# Mutating an antibody Fv against NADH dehydrogenase 1 beta subcomplex subunit 7

The antibody covered a helical face and part of the N-terminal loop of NADH dehydrogenase [ubiquinone] 1 beta subcomplex subunit 7 from *Dictyostelium discoideum*. This surface mixed charged side chains with aromatic and aliphatic ones. All structures were predicted, and every change in binding was computed from them rather than measured.

Target sequence: MTGHAPESTFNADGSRKMIATQQQCEDKNLPLSFRDYCAHLLIPLNDCRVSTYYAPWKCMDEKHAYEGCQYDEYLYRKIKKSEQDEAERIKREVVIEKENPKDRPYEEIKLS

Starting Fv: VH: EVQLVQSGAEVKKPGSSVKVSCKASGGIFRYYAISWVRQAPGQGLEWMGVILPIEDLINYAQKFQGRVTITADESTSTAYMELSSLRSEDTAVYYCARSNDFYLSGFYFNYWGQGTLVTVSS VL: NFMLTQPHSVSESPGKTVTISCTRSSGSIEYYMVQWYQQRPGSAPTTVIYDNSKRPSGVPDRFSGSIDSSSNSASLTISGLKTEDEADYYCQSQDFSLKTAVFGGGTKLTVL

The prefixes H: and L: mark the antibody's heavy and light chains, and unprefixed residues belong to the target. Numbering is sequential along each chain. Initially the heavy chain lay mainly along Y71 to E83, and the light chain around H4 to P6 and D61 to H64. Each trial mutated the incumbent, the best design so far, and was compared with it.

## Trial 1: E to R at position L:30, P to L at L:56, L to T at L:98

L:E30 rested on H4 and shared a backbone hydrogen bond with A5, while L:P56 and L:L98 had no stable contacts. Predicted binding was about the same after the mutations, so they were dropped. L:R30 reached M1, G3 and the T2 backbone, apparently trading one hold on the N-terminus for another. The other two positions stayed off the target.

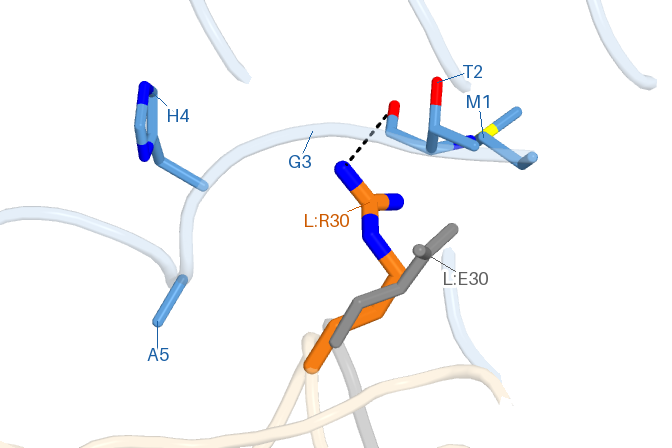
E to R at position L:30, with the old side chain gray, the new one orange and target residues M1 to A5 blue. These views use one predicted model apiece and draw its polar contacts as dashes; only those that persist from model to model count as bonds in the text.

## Trial 2: Y to I at position L:32

L:Y32 lay against D61 and hydrogen-bonded to it. Isoleucine left predicted affinity essentially unchanged and was not kept. It only grazed A5 and P6, but new loop contacts from L:M33 and L:F96 may have compensated for the lost bond.

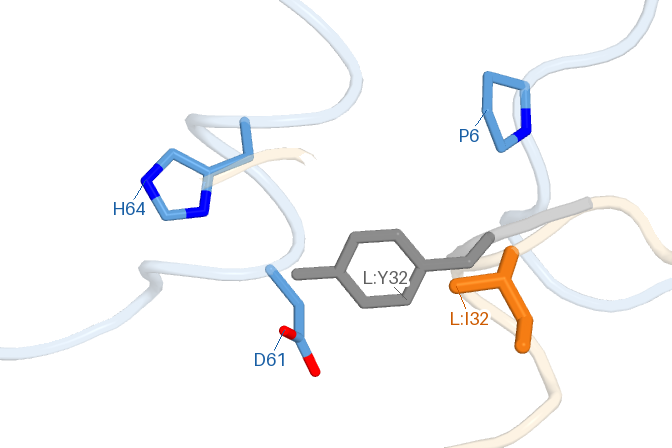
Y to I at position L:32, with P6, D61 and H64.

## Trial 3: G to K at position L:27, E to L at L:30, N to F at L:52

L:G27 brushed D61, L:E30 held H4 and A5, and L:N52 skimmed A5. The replacements brought no predicted gain, and the incumbent stayed. L:K27 met D61, L:L30 kept H4, and L:F52 covered A5 and P6. Losing the A5 backbone bond and some heavy-chain contacts possibly offset the added packing.

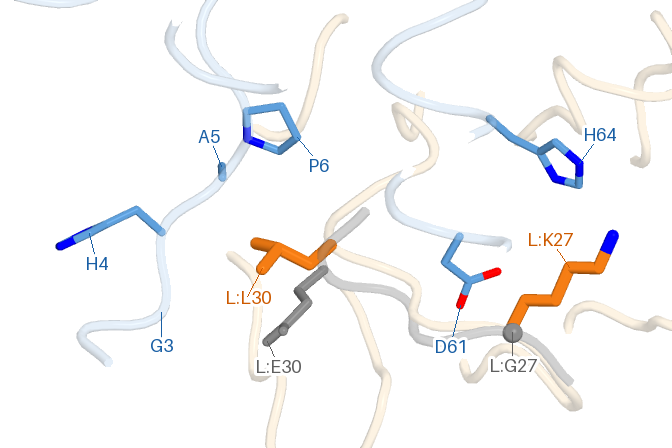
E to L at position L:30 and G to K at L:27, with G3 to P6, D61 and H64.

## Trial 4: L to F at position H:57

H:L57 made only glancing contact with Y71. The phenylalanine variant was predicted to bind about as well and was set aside. Its ring found no lasting partner, suggesting that this position contributed little.

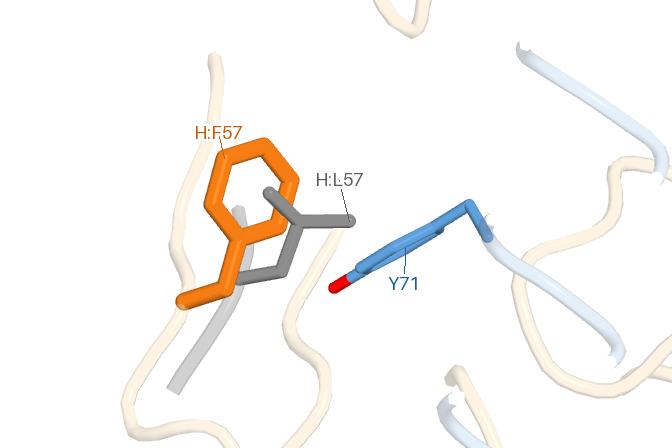
L to F at position H:57, with Y71.

## Trial 5: Y to Q at position H:103, K to Y at L:54

H:Y103 leaned on S8, and L:K54 sat near the like charge of K17. Expected affinity held level, so neither mutation was retained. L:Y54 hydrogen-bonded to E7 and the S8 backbone, while H:Q103 scarcely reached D72. Any benefit from the new bonds and relieved repulsion may have been cancelled by lost contacts, including the H:I54 backbone bond to K78.

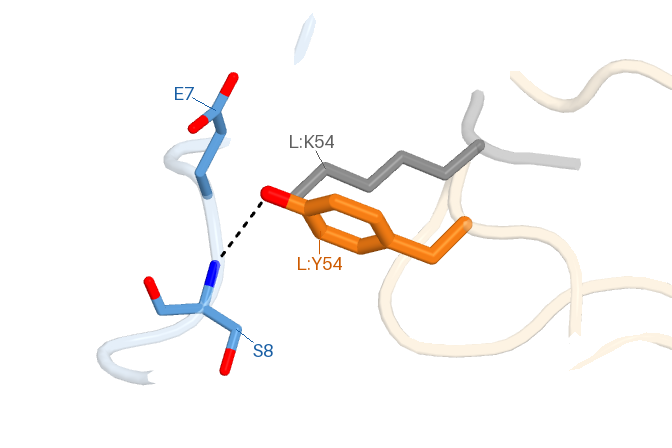
K to Y at position L:54, with E7 and S8.

## Trial 6: E to D at position H:55

H:E55 hydrogen-bonded to Y71 and Y74, packed against Y74 and L75, and formed a salt bridge with K78. Aspartate was expected to enhance affinity, and this variant became the incumbent. H:D55 kept all those interactions and added packing against Y71, while neighbouring H:I54 gained I79. Being one methylene shorter probably let it sit more snugly against the helix without giving up the carboxylate.

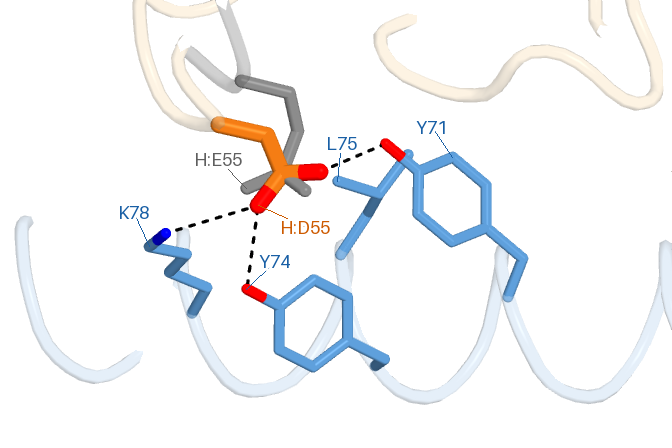
E to D at position H:55, with Y71, Y74, L75 and K78.

## Trial 7: G to R at position H:106

H:G106 had no consistent contact with the target. Arginine made little difference to predicted binding, and the incumbent stood. H:R106 hydrogen-bonded to S8, but L:Y31 lost its bond to E62, perhaps an even exchange.

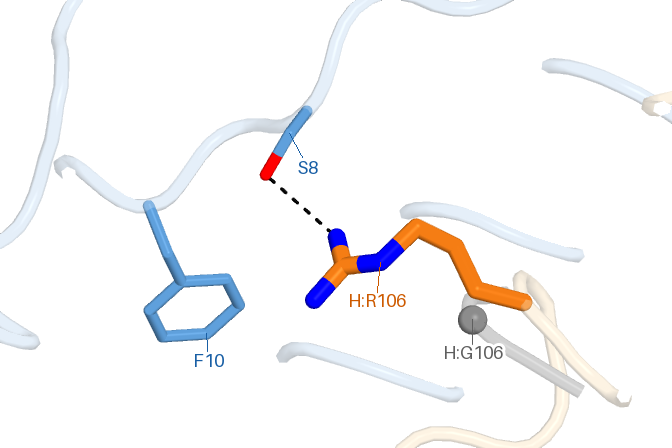
G to R at position H:106, with S8 and F10.

## Trial 8: S to Q at position H:105, S to N at L:28

H:S105 bonded to D72 through both backbone and side chain, and the L:S28 backbone bonded to D61. The pair was predicted to be neutral and was not adopted. H:Q105 still bonded to D72 and lay against Y71, while L:N28 kept the backbone bond. Both amides seemed to do much the same work as the serines.

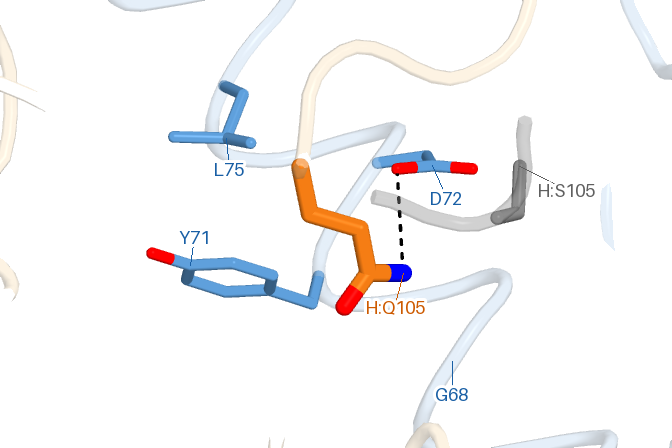
S to Q at position H:105, with G68, Y71, D72 and L75, and the old binder overlaid on the new pose.

## Trial 9: G to F at position L:27, D to F at L:95

L:G27 lightly touched D61, and L:D95 had no regular target partner. The two phenylalanines gave a predicted loss and were discarded. L:F27 packed against D61 and L:F95 against H64, while H:Y103 left F10 and D72. The bulky rings may have disturbed the surrounding loops, although neither could be blamed individually.

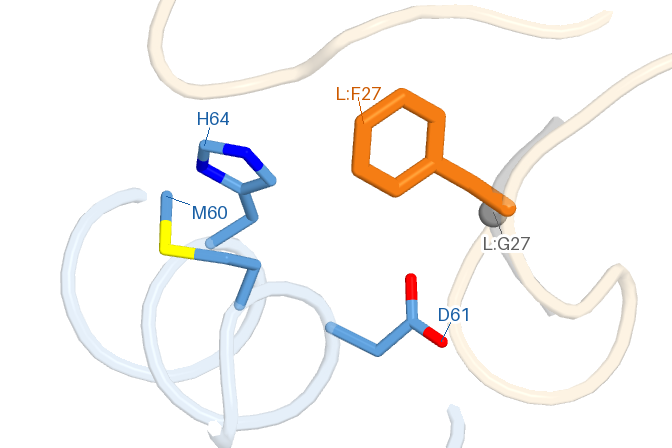
G to F at position L:27, with M60, D61 and H64.

## Trial 10: L to H at position H:104, E to L at L:30

H:L104 contacted Y71 and made a backbone bond to D72, while L:E30 lay on H4. Predicted affinity hardly moved, leaving the incumbent in place. L:L30 kept H4, H:H104 merely brushed D72, and H:S105 lost its D72 bonds. New contacts between H:Y103 and P6 possibly made up the difference.

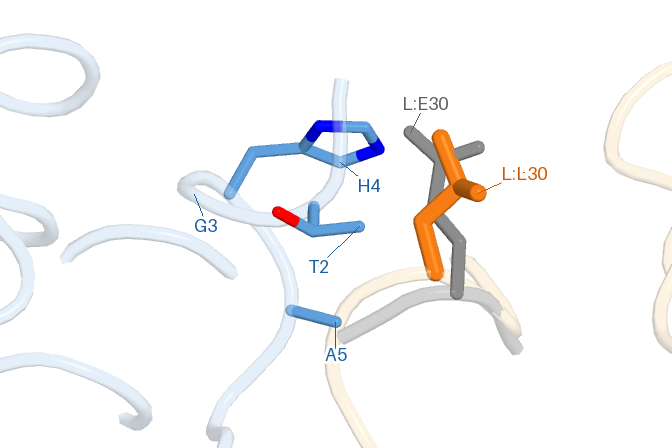
E to L at position L:30, with T2 to A5.

## Trial 11: Y to N at position H:31, S to Q at H:105

H:Y31 covered I79 and S82 and hydrogen-bonded to the latter, while H:S105 bonded to D72. The result was a slight predicted gain, and both mutations were carried forward. H:N31 kept the I79 contact and S82 bond, H:Q105 only grazed G68 and D72, and H:I28 settled on E83 and E86. The smaller asparagine may have let CDR-H1 approach the helix, but the two effects were not separated.

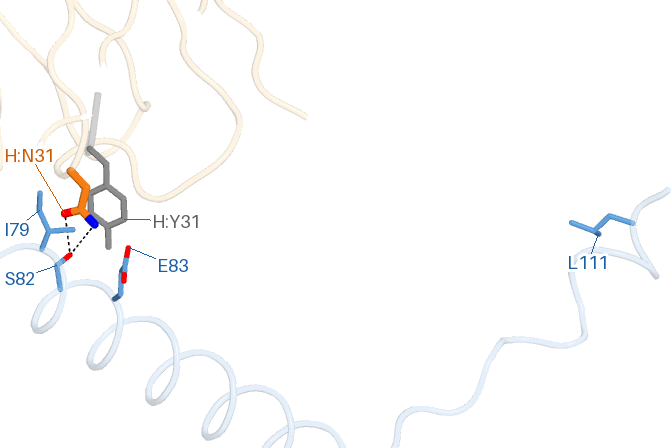
Y to N at position H:31, with I79, S82, E83 and L111.

## Trial 12: D to P at position H:101, L to G at H:104, M to S at L:33

H:D101 had no persistent contact, H:L104 touched L75, and L:M33 touched P6. The variant was predicted to bind much like the incumbent and was dropped. In a shifted pose, H:P101 met L75 and I79, the H:G104 backbone bonded to D72, and L:S33 lost contact. The rearranged CDR-H3 may have balanced the removal of two hydrophobic side chains.

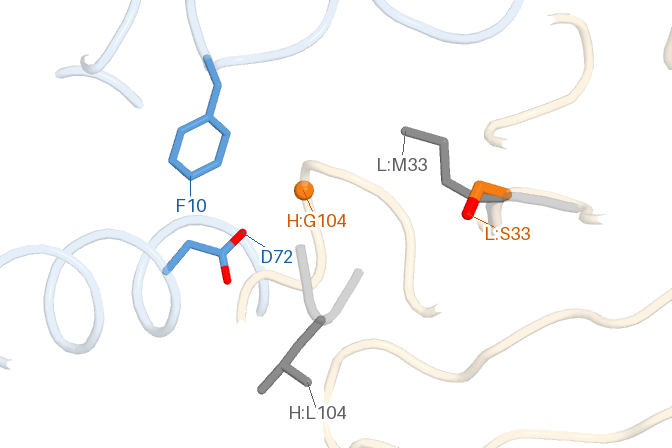
L to G at position H:104 and M to S at L:33, with F10 and D72, and the old binder overlaid on the new pose.

## Trial 13: N to Y at position H:31, L to F at H:57, K to N at L:54

H:N31 engaged I79 and S82, whereas H:L57 and L:K54 just reached Y71 and S8, respectively. Together the mutations were expected to reduce affinity, so none was kept. H:Y31 added E83, H:F57 remained marginal, and L:N54 had no partner. H:I28 lost E83 and E86, hinting that tyrosine crowded it out, though H:D55 also lost packing against Y71 and the other mutations could have contributed.

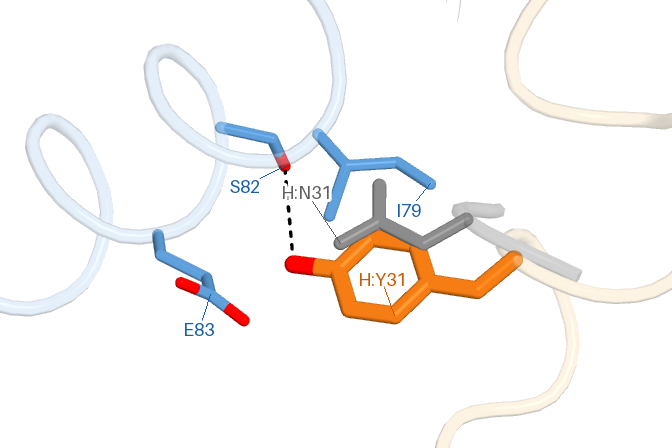
N to Y at position H:31, with I79, S82 and E83.

## Trial 14: I to R at position H:28, E to Y at L:30, M to K at L:33

H:I28 lay against E83 and E86, L:E30 skimmed H4 and P6, and L:M33 rested on P6. No clear change in binding was predicted, and the incumbent remained. L:Y30 spread over H4 to P6, while L:K33 made only faint contacts. H:R28 bonded to S82 as H:R30 and H:N31 stopped doing so, which suggested that interactions had simply been redistributed.

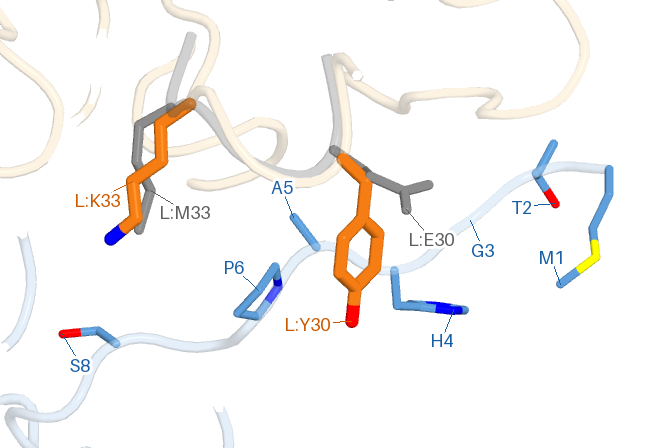
E to Y at position L:30 and M to K at L:33, with M1 to P6 and S8.

## Trial 15: D to T at position H:101

H:D101 made no sustained contact with the target. The threonine variant was predicted to bind worse and was rejected. H:T101 gained I79, so its own contacts did not explain the result. The cost may have been indirect, since H:R30 lost its S82 bond and CDR-L3 lost contacts with H64 and G68.

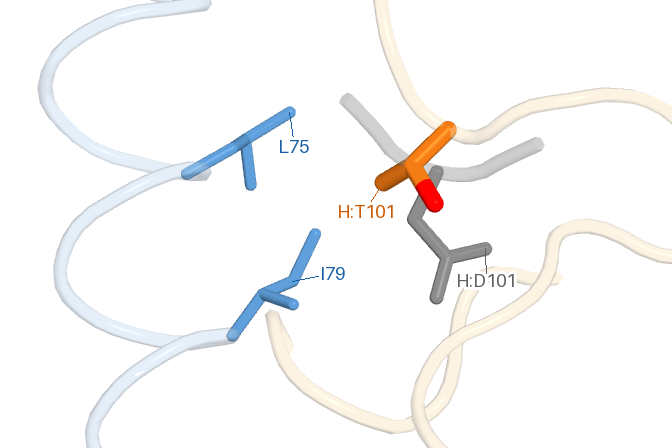
D to T at position H:101, with L75 and I79.

## Trial 16: N to Y at position L:52

L:N52 was in marginal contact with P6. Tyrosine gave neither a predicted gain nor a loss and was not retained. Its ring covered A5 and P6, but the pose moved, L:M33 lost P6 and L:Y32 lost a bond to H64. As in trial 3, aromatic packing here seemed to be offset elsewhere.

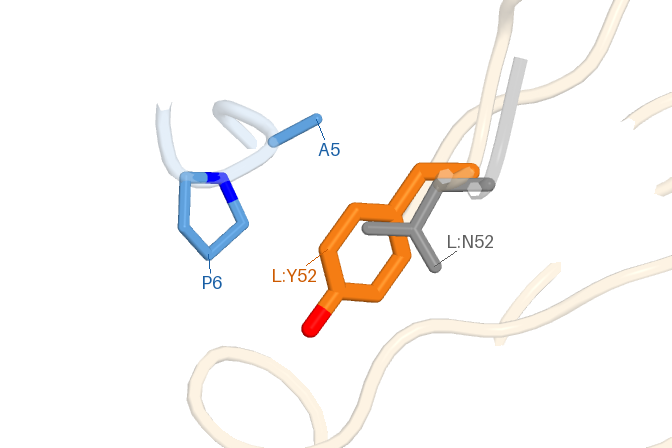
N to Y at position L:52, with A5 and P6.

## Trial 17: D to T at position H:55, L to K at H:104

H:D55 engaged Y71, Y74, L75 and K78, and H:L104 touched L75. Expected affinity stayed similar, so the incumbent was kept. H:T55 still packed against both tyrosines and bonded to Y71, but lacked the salt bridge. In the altered pose, H:K104 reached F10 and made a backbone bond to S8. Either these contacts compensated, or compactness mattered more than charge at H:55.

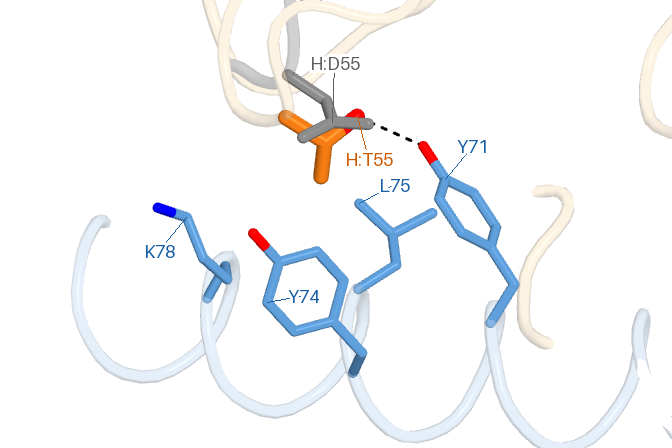
D to T at position H:55, with Y71, Y74, L75 and K78.

## Trial 18: G to R at position H:106, S to N at L:28, E to G at L:30

H:G106 lacked a stable partner, L:S28 bonded to D61, and L:E30 brushed H4 and P6. The combination was predicted to bind better and became the incumbent. H:R106 lay against F10 and bonded to the N11 backbone, H:Q105 bonded to the T9 backbone, and H:Y103 gained D72 and L75. L:N28 kept only the backbone bond to D61, and L:G30 grazed A5 and P6.

CDR-H3 probably benefited from gripping the target's loop and helix together. Arginine alone had been neutral in trial 7, so any contribution from it appeared to depend on other mutations, perhaps the adjacent H:Q105.

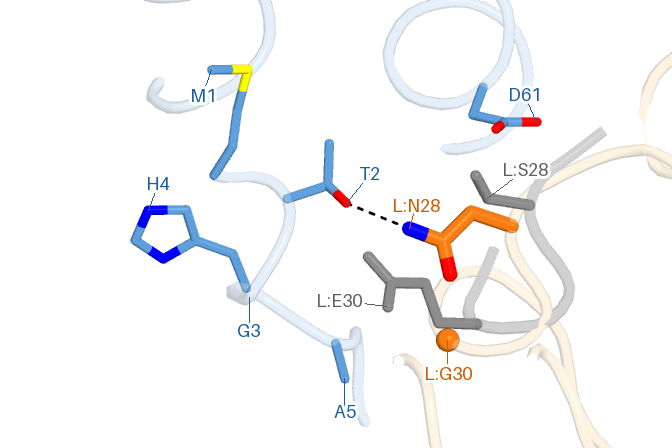
E to G at position L:30 and S to N at L:28, with M1 to A5 and D61.

## Trial 19: R to I at position H:106

H:R106 held F10 and the N11 backbone. Isoleucine produced a predicted loss, so arginine stayed. H:I106 hardly reached L75, and H:Y103 came away from D72, L75 and I79. A short, branched hydrocarbon presumably could not replace arginine's reach and hydrogen bonding in this setting.

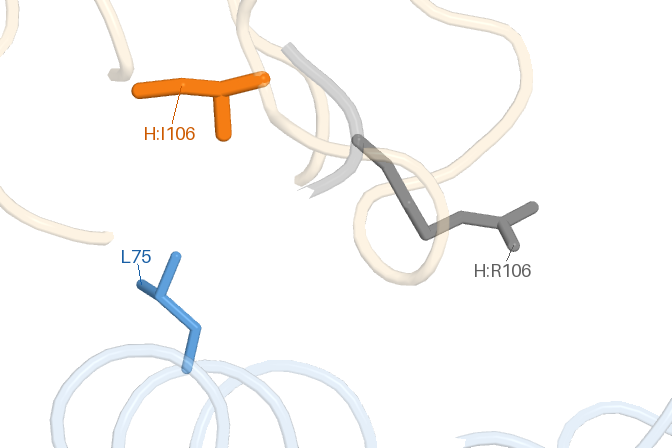
R to I at position H:106, with L75, and the old binder overlaid on the new pose.

## The best design

The trial 18 variant was the overall best. It was predicted to bind far better than the start, with moderate confidence in its modelled interface. Its heavy chain carried Y to N at position H:31, E to D at H:55, S to Q at H:105 and G to R at H:106. Its light chain carried S to N at L:28 and E to G at L:30.

Final Fv: VH: EVQLVQSGAEVKKPGSSVKVSCKASGGIFRNYAISWVRQAPGQGLEWMGVILPIDDLINYAQKFQGRVTITADESTSTAYMELSSLRSEDTAVYYCARSNDFYLQRFYFNYWGQGTLVTVSS VL: NFMLTQPHSVSESPGKTVTISCTRSSGNIGYYMVQWYQQRPGSAPTTVIYDNSKRPSGVPDRFSGSIDSSSNSASLTISGLKTEDEADYYCQSQDFSLKTAVFGGGTKLTVL

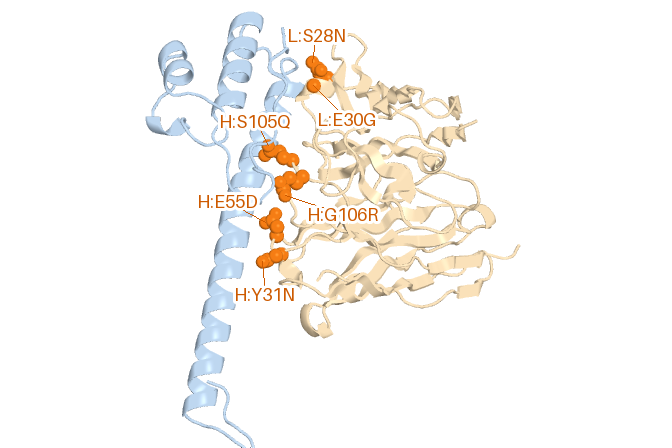
The whole final complex, with the target pale blue, the binder pale orange and side chains that differ from the start as orange spheres.

## What this target wants from a binder

Along the helix, the predictions favored a compact hydrogen-bonding residue at H:55, with aspartate fitting Y71, Y74 and K78 beside hydrophobic H:L52 and H:I54. More tentatively, they favored a small polar residue at H:31 next to S82, with H:I28 against E83 and E86.

In CDR-H3, the favored arrangement bridged helix and loop. Aromatic H:Y103 lay among F10, L75, Y76 and I79, while the long polar side chains of H:Q105 and H:R106 together reached D72 and T9 to N11. The light chain held D61 to A65 through the L:28 backbone and aromatic L:Y31, L:Y32 and L:F96, although L:32 tolerated isoleucine and L:30 accepted varied side chains.

The predictions argued against paired phenylalanines at L:27 and L:95, threonine at H:101, and isoleucine in place of H:R106. Extra light-chain packing on H4 to P6 brought no predicted gain, probably because new contacts there came with losses elsewhere.